# Shaping a minibinder against a Bacillales metallopeptidase

The surface that the binder covers on this Bacillales metallopeptidase includes a helix bearing charged, polar and greasy side chains, along with neighbouring strands rich in valine. The binder, 70 residues long, lays its second helix against that target helix and extends an N-terminal loop toward the strands.

Target sequence: MDREEVFSFLNNMYKNILIDMNVDEISNYFIDDYVQVTDGVKSDLEEFKKHLFTLKNIVKTISISPFYDLLFDEKSNVATLRYIVHVEKRNGECGDVEVIALFELNNSKIVRCNELTTPLDSGSGLEDIGRVSS

Starting binder: DGYFLMFRFPPREATPEDYANLDRMLRDIKASPRPSLNAYREALSLYEYFGRRGTPEYRYVQRSYDEARQ

Folding the sequences together gives this model.
Amino acid sequence: MDREEVFSFLNNMYKNILIDMNVDEISNYFIDDYVQVTDGVKSDLEEFKKHLFTLKNIVKTISISPFYDLLFDEKSNVATLRYIVHVEKRNGECGDVEVIALFELNNSKIVRCNELTTPLDSGSGLEDIGRVSS
Amino acid sequence: DGYFLMFRFPPREATPEDYANLDRMLRDIKASPRPSLNAYREALSLYEYFGRRGTPEYRYVQRSYDEARQ
């Protein structure tokens, strides 16, 4: 994929997977052996699928800002992006989180993601949460 | 636990309605001759989110899921 195809692909992935929470669409974007590291914690594709079900039960809506700091390195097939996510929980709590993510691609699918997250509004119930393993 | 793409949620305390929903999911799984993989994933995710990994119910669902997806 070229740069424009990669960013279109990632936009579609976030729409279908995170915003719409379509668990069955995951295989269209991620390889079976996908590995994710978020805030230093490693997870695989099955844990990712289960996480989406947790989100579906706890979250009313998710939206994301336009992406910024968009880069693609063709030699490594690594894309970077930053964005702000807005979460409205079913209990009415809201909060924003800033994310910087690196995606490694191969054969038009995501192989790995490494991301860092930072809550932007303390007291919303989102901060510190991503740093606690349950 | 609930890691990736954006952020994680802390476990919250389960309400009686949450426990009733877990019981319903378990009954539906046991009653189905062939539950979907997503039915297993949803149940497992909520047992995990509410801190119920150490229960016999969780172990049953996990084992059944592992057998179904092989």

All structures and binding effects described here are computed predictions, not laboratory measurements.

## R12E

Does R12E reduce the binder's affinity for the target?

Prediction: No, it raises the expected affinity.

In the binder's loop, R12 only grazes target I58. Glutamate instead forms a salt bridge with target K89 and a hydrogen bond to N91, so a negative charge plausibly suits this spot. The pose also shifts, bringing binder F4 against target S43. This mutant becomes the current lead.

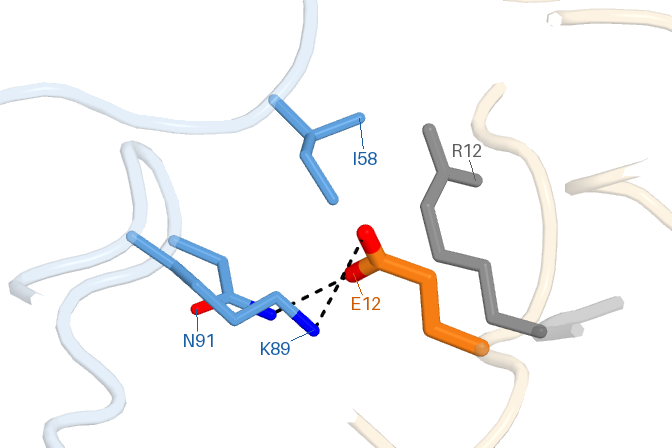
R12E with target I58, K89 and N91, showing the old side chain in gray, the new one in orange and target residues in blue. Each close-up shows one of several predicted models, with close polar atoms joined by dashes; some don't hold up in repeat predictions, and the text doesn't count them.

## L5R, N38I and E48Y

Is a mutant combining L5R, N38I and E48Y worth synthesizing for tighter binding?

Prediction: No, it probably binds far worse.

In the current lead, loop residue L5 rests on target F48. On binder helix 2, N38 hydrogen-bonds to target D24 and touches F53, while binder E48 pairs with target K50. The mutant has no reliable placement. Each swap removes chemistry that matches its partner, so none can be blamed alone.

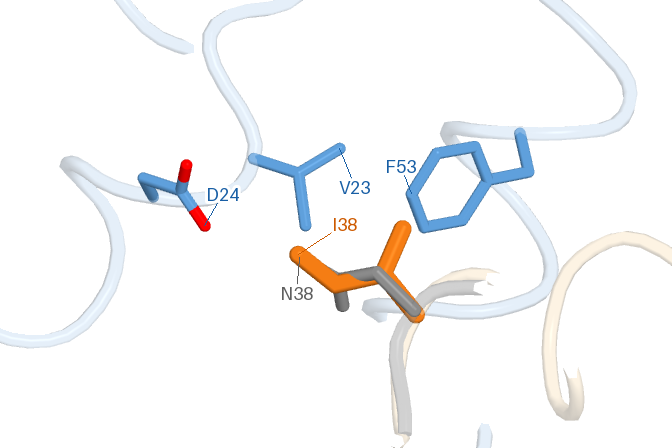
N38I overlaid on the lead's pose, with target V23, D24 and F53.

## Y49E

What does Y49E do to target engagement?

Prediction: Probably much weaker engagement.

Y49, on binder helix 2, lies against target T54 and I58. With glutamate, no convincing complex emerges, perhaps because a charged group is a poor substitute for a broad ring covering isoleucine.

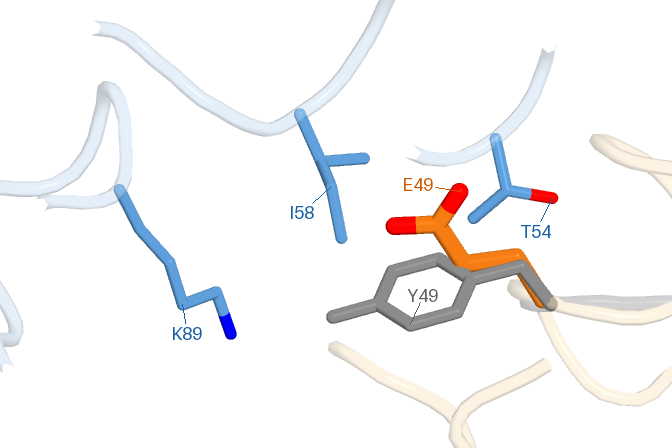
Y49E overlaid on the lead's pose, with target T54, I58 and K89.

## M6Q

Suppose we order M6Q: does it bind better or worse than the current lead?

Prediction: Worse; modelled binding drops sharply.

The binder's loop residue M6 contacts target L18. Glutamine has similar reach but a polar tip, which likely suits this greasy neighbour poorly. The mutant's position on the target is uncertain.

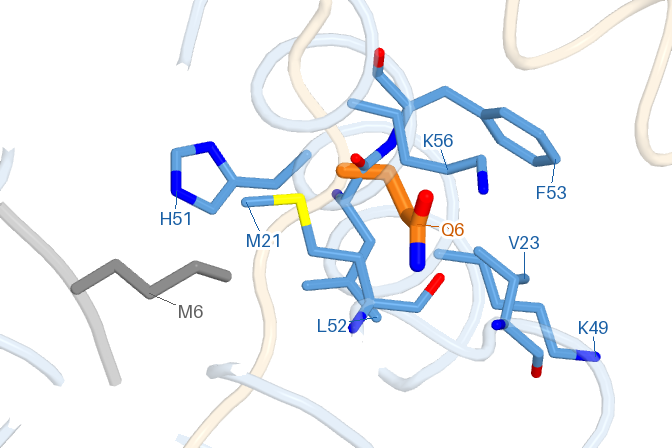
M6Q overlaid on the lead's pose, with target residues including H51, L52 and F53.

## E42F

Does E42F cost us anything in binding?

Prediction: Yes, much of the computed binding is lost.

From binder helix 2, E42 leans on target F53 and hydrogen-bonds to N57. Phenylalanine might pack against F53, but it cannot keep that bond, which may be why no dependable pose appears.

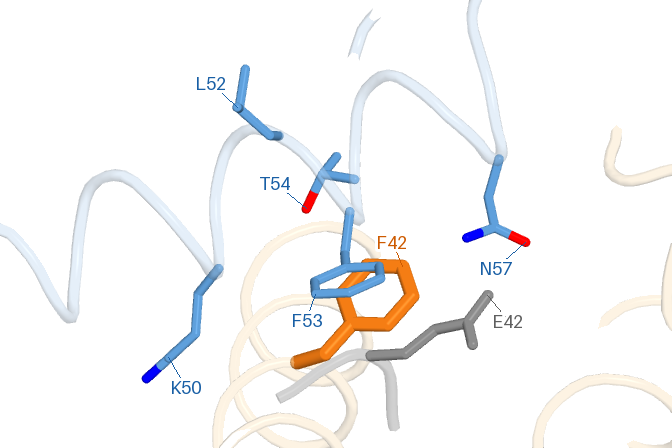
E42F overlaid on the lead's pose, with target residues including F53, T54 and N57.

## S45Y

Does S45Y lower the binder's affinity?

Prediction: Yes, expected affinity falls steeply.

The small S45 on binder helix 2 sits against target K50. Tyrosine probably needs more room than the facing helices allow, although the mutant gives no trustworthy structure to confirm that.

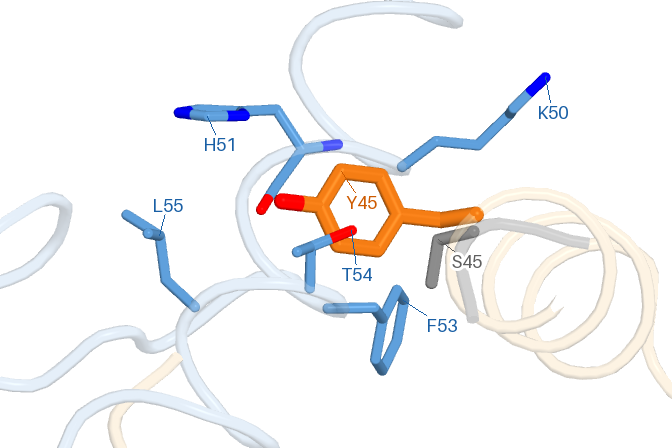
S45Y overlaid on the lead's pose, with target residues including K50, H51 and T54.

## F4I

Is F4I worth making if we want tighter binding?

Prediction: Probably not; modelled binding looks about the same.

In the binder's loop, F4 touches target S43 and H51, whereas isoleucine touches target L18. One patch of packing seems to compensate for another. The current lead keeps F4.

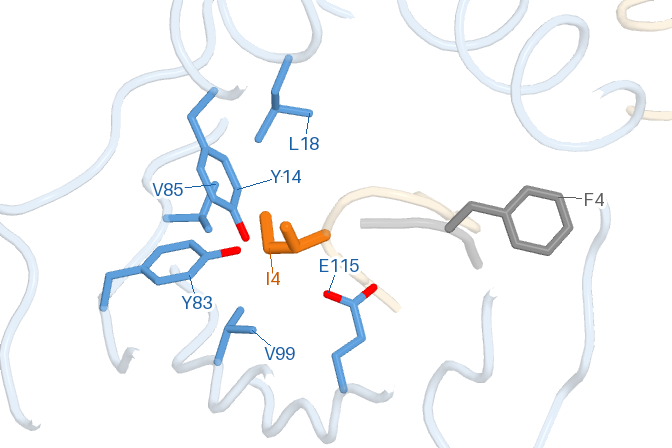
F4I, with the old binder overlaid on the new pose, near target residues including Y14, L18 and Y83.

## M6N

How does M6N affect target engagement?

Prediction: Probably far weaker engagement.

Asparagine is shorter and more polar than the loop methionine that meets target L18, and the binder finds no clear placement. Together with M6Q, this suggests that the position needs a hydrophobic side chain.

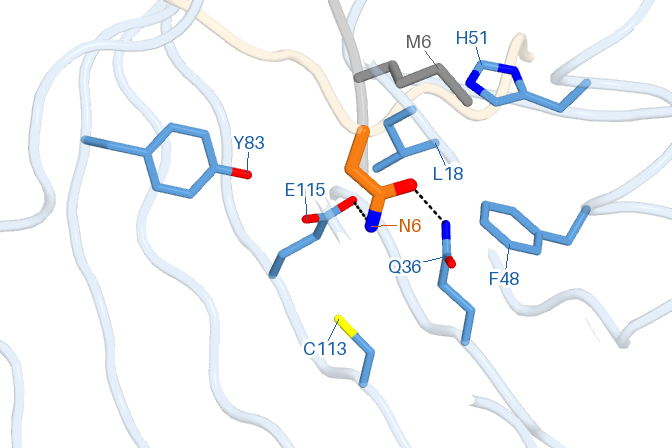
M6N with target residues including L18, F48 and E115.

## E42L

If we order E42L, should we expect better or worse binding than the current lead?

Prediction: Worse, by a wide margin.

Leucine could offer greasy contact to target F53, but it cannot replace the hydrogen bond from binder E42 to target N57. The complex is again unresolved, so phenylalanine's bulk seems an incomplete explanation for the E42F result.

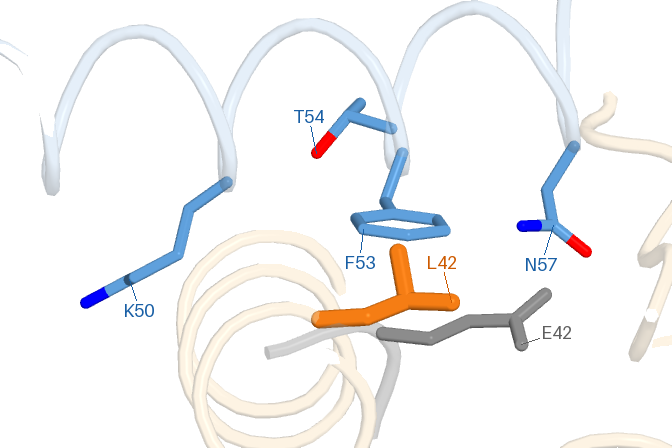
E42L overlaid on the lead's pose, with target K50, F53, T54 and N57.

## F4Y, F7K and F9W

Do F4Y, F7K and F9W together cost us binding?

Prediction: Yes, the computed loss is large.

All three lie in the binder's loop, where F4 meets target S43 and H51, F7 meets target V87, and F9 meets target V87 and K89. The mutant docks nowhere convincingly. Lysine's charge beside valine or tryptophan's bulk could be responsible, but their effects cannot be separated.

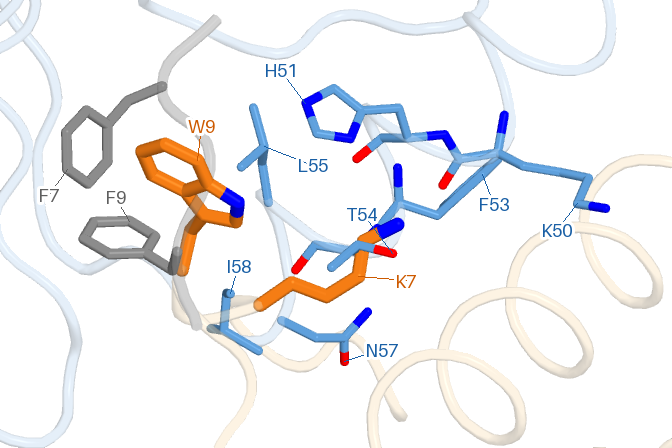
F9W and F7K overlaid on the lead's pose, with target residues including T54, L55 and I58.

## E42I

Does E42I reduce affinity for the target?

Prediction: Yes, it greatly reduces the expected affinity.

Binder E42 contacts target F53 and N57, while the isoleucine mutant has no settled pose. Like phenylalanine and leucine, isoleucine lacks a polar group for N57, a likely common cause.

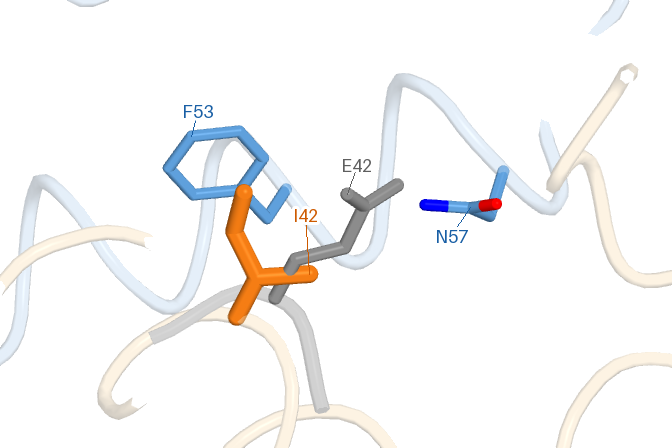
E42I overlaid on the lead's pose, with target F53 and N57.

## F9L

Is F9L worth synthesizing for a tighter grip?

Prediction: Yes, likely worth it; modelled binding improves.

The binder's F9 lies against target V87 and K89, whereas leucine settles against target L55, I58 and V59. The smaller side chain may fit this aliphatic patch more comfortably. Although binder F4 loses contact with target S43, F9L joins R12E in the current lead.

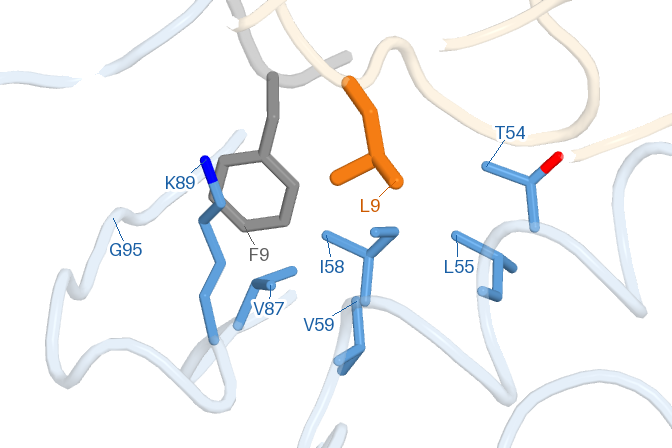
F9L with target residues including L55, I58, V59, V87 and K89.

## N38V

What follows for target engagement from N38V?

Prediction: Probably a severe weakening.

On binder helix 2, N38 hydrogen-bonds to target D24 and rests against F53. Valine is similar in size but cannot make that bond, and no reliable complex forms. Changed alone this time, the asparagine appears important in its own right.

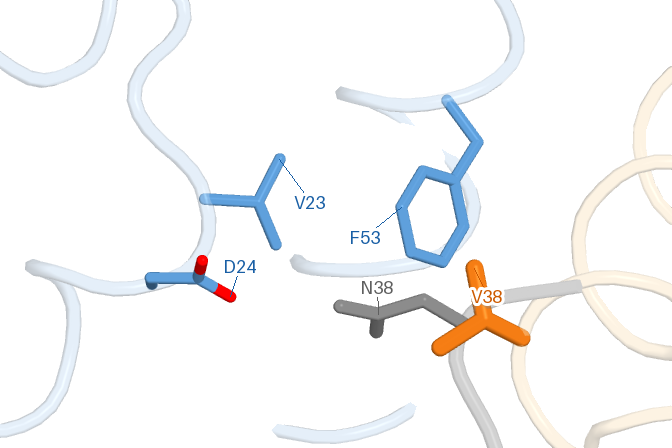
N38V with target V23, D24 and F53.

## E42I on the F9L background

With F9L in place, would an E42I mutant bind better or worse than the current lead?

Prediction: Worse; computed binding again drops heavily.

Binder E42 still touches target F53 and bonds to N57, and isoleucine again leaves the placement uncertain. The altered loop apparently cannot make up for losing this glutamate.

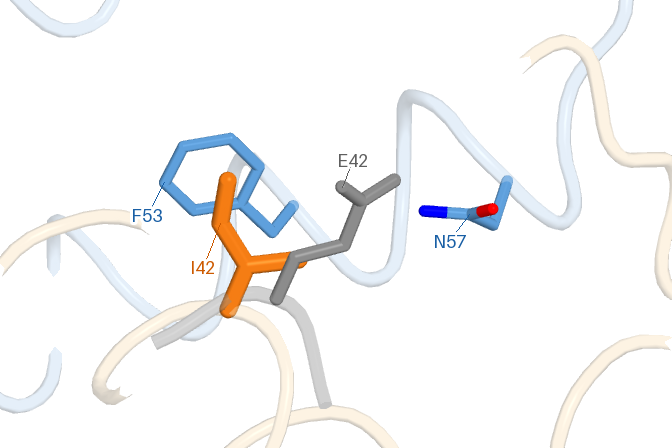
E42I overlaid on the updated lead's pose, with target F53 and N57.

## D1G, M6F and S45A

Do we give up any binding with D1G, M6F and S45A?

Prediction: No, the mutant is expected to gain binding.

Binder position 1 makes no lasting target contact with either residue. In the loop, F6 keeps methionine's contacts in the current lead, packing with target M13, Y14 and L18 and bonding through its backbone to E115. It also reaches target F48. On binder helix 2, A45 touches target K50 as serine does.

The ring may fill its hydrophobic site better, and alanine generally favors helices, but no swap is tested alone. All three enter the current lead.

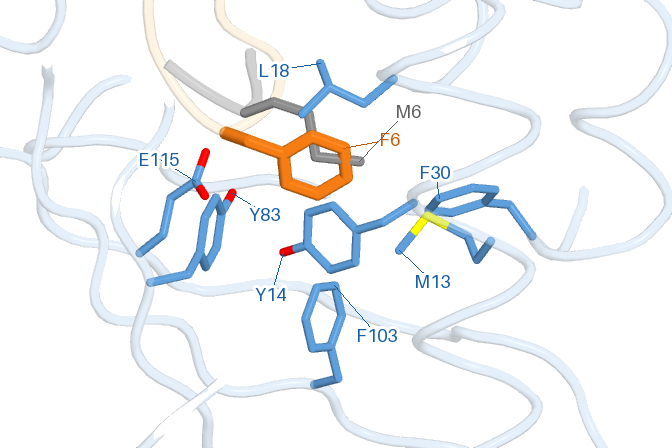
M6F with target residues including M13, Y14, L18 and E115.

## R41L

Does R41L weaken the binder's affinity?

Prediction: No, it raises the modelled affinity.

On binder helix 2, R41 forms a salt bridge with target E46 but also sits near the positive target K49. Leucine keeps the packing against target E46, K49, K50 and F53 without carrying a charge. Relief from repulsion may outweigh the lost salt bridge. Elsewhere, binder F7 loses contact with target L18. The swap is kept.

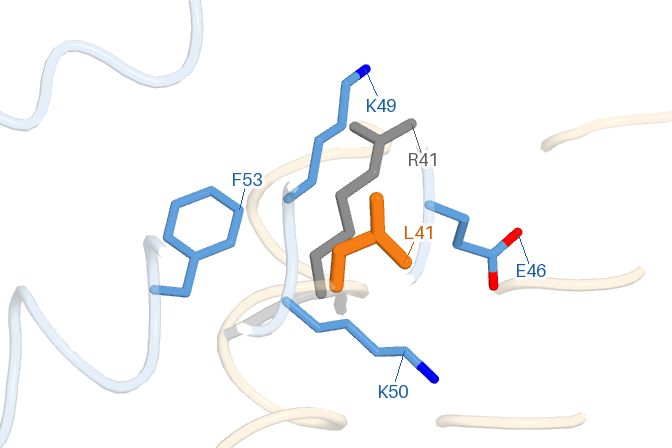
R41L with target E46, K49, K50 and F53.

## What this target wants

The best design carries D1G, M6F, F9L, R12E, R41L and S45A. It is predicted to bind far better than the start, with a confidently modelled interface.

Final binder: GGYFLFFRLPPEEATPEDYANLDRMLRDIKASPRPSLNAYLEALALYEYFGRRGTPEYRYVQRSYDEARQ

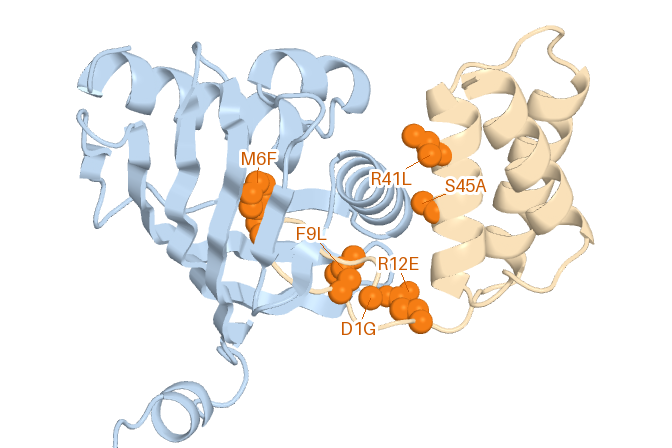
The final complex, with the target pale blue, the binder pale orange and side chains that differ from the start as orange spheres.

In the binder's loop, the predictions favor hydrophobic side chains: F6 against target M13, Y14 and L18, and L9 against target L55. Binder F7 covers target L55, V85, V87 and V97, though it is never varied alone. Position 12 favors glutamate facing target K89, and position 4 accepts phenylalanine or isoleucine.

Along binder helix 2, they favor a mixture. Polar N38 and E42 bond to target D24 and N57 respectively, neutral L41 lies beside target K49, and aromatic Y49 covers target T54 and I58. Target K50 meets a small residue at binder position 45 and pairs with binder E48.

The predictions argue against polar amides at binder position 6, hydrophobic replacements at 38 or 42, a bulky ring at 45 and glutamate at 49.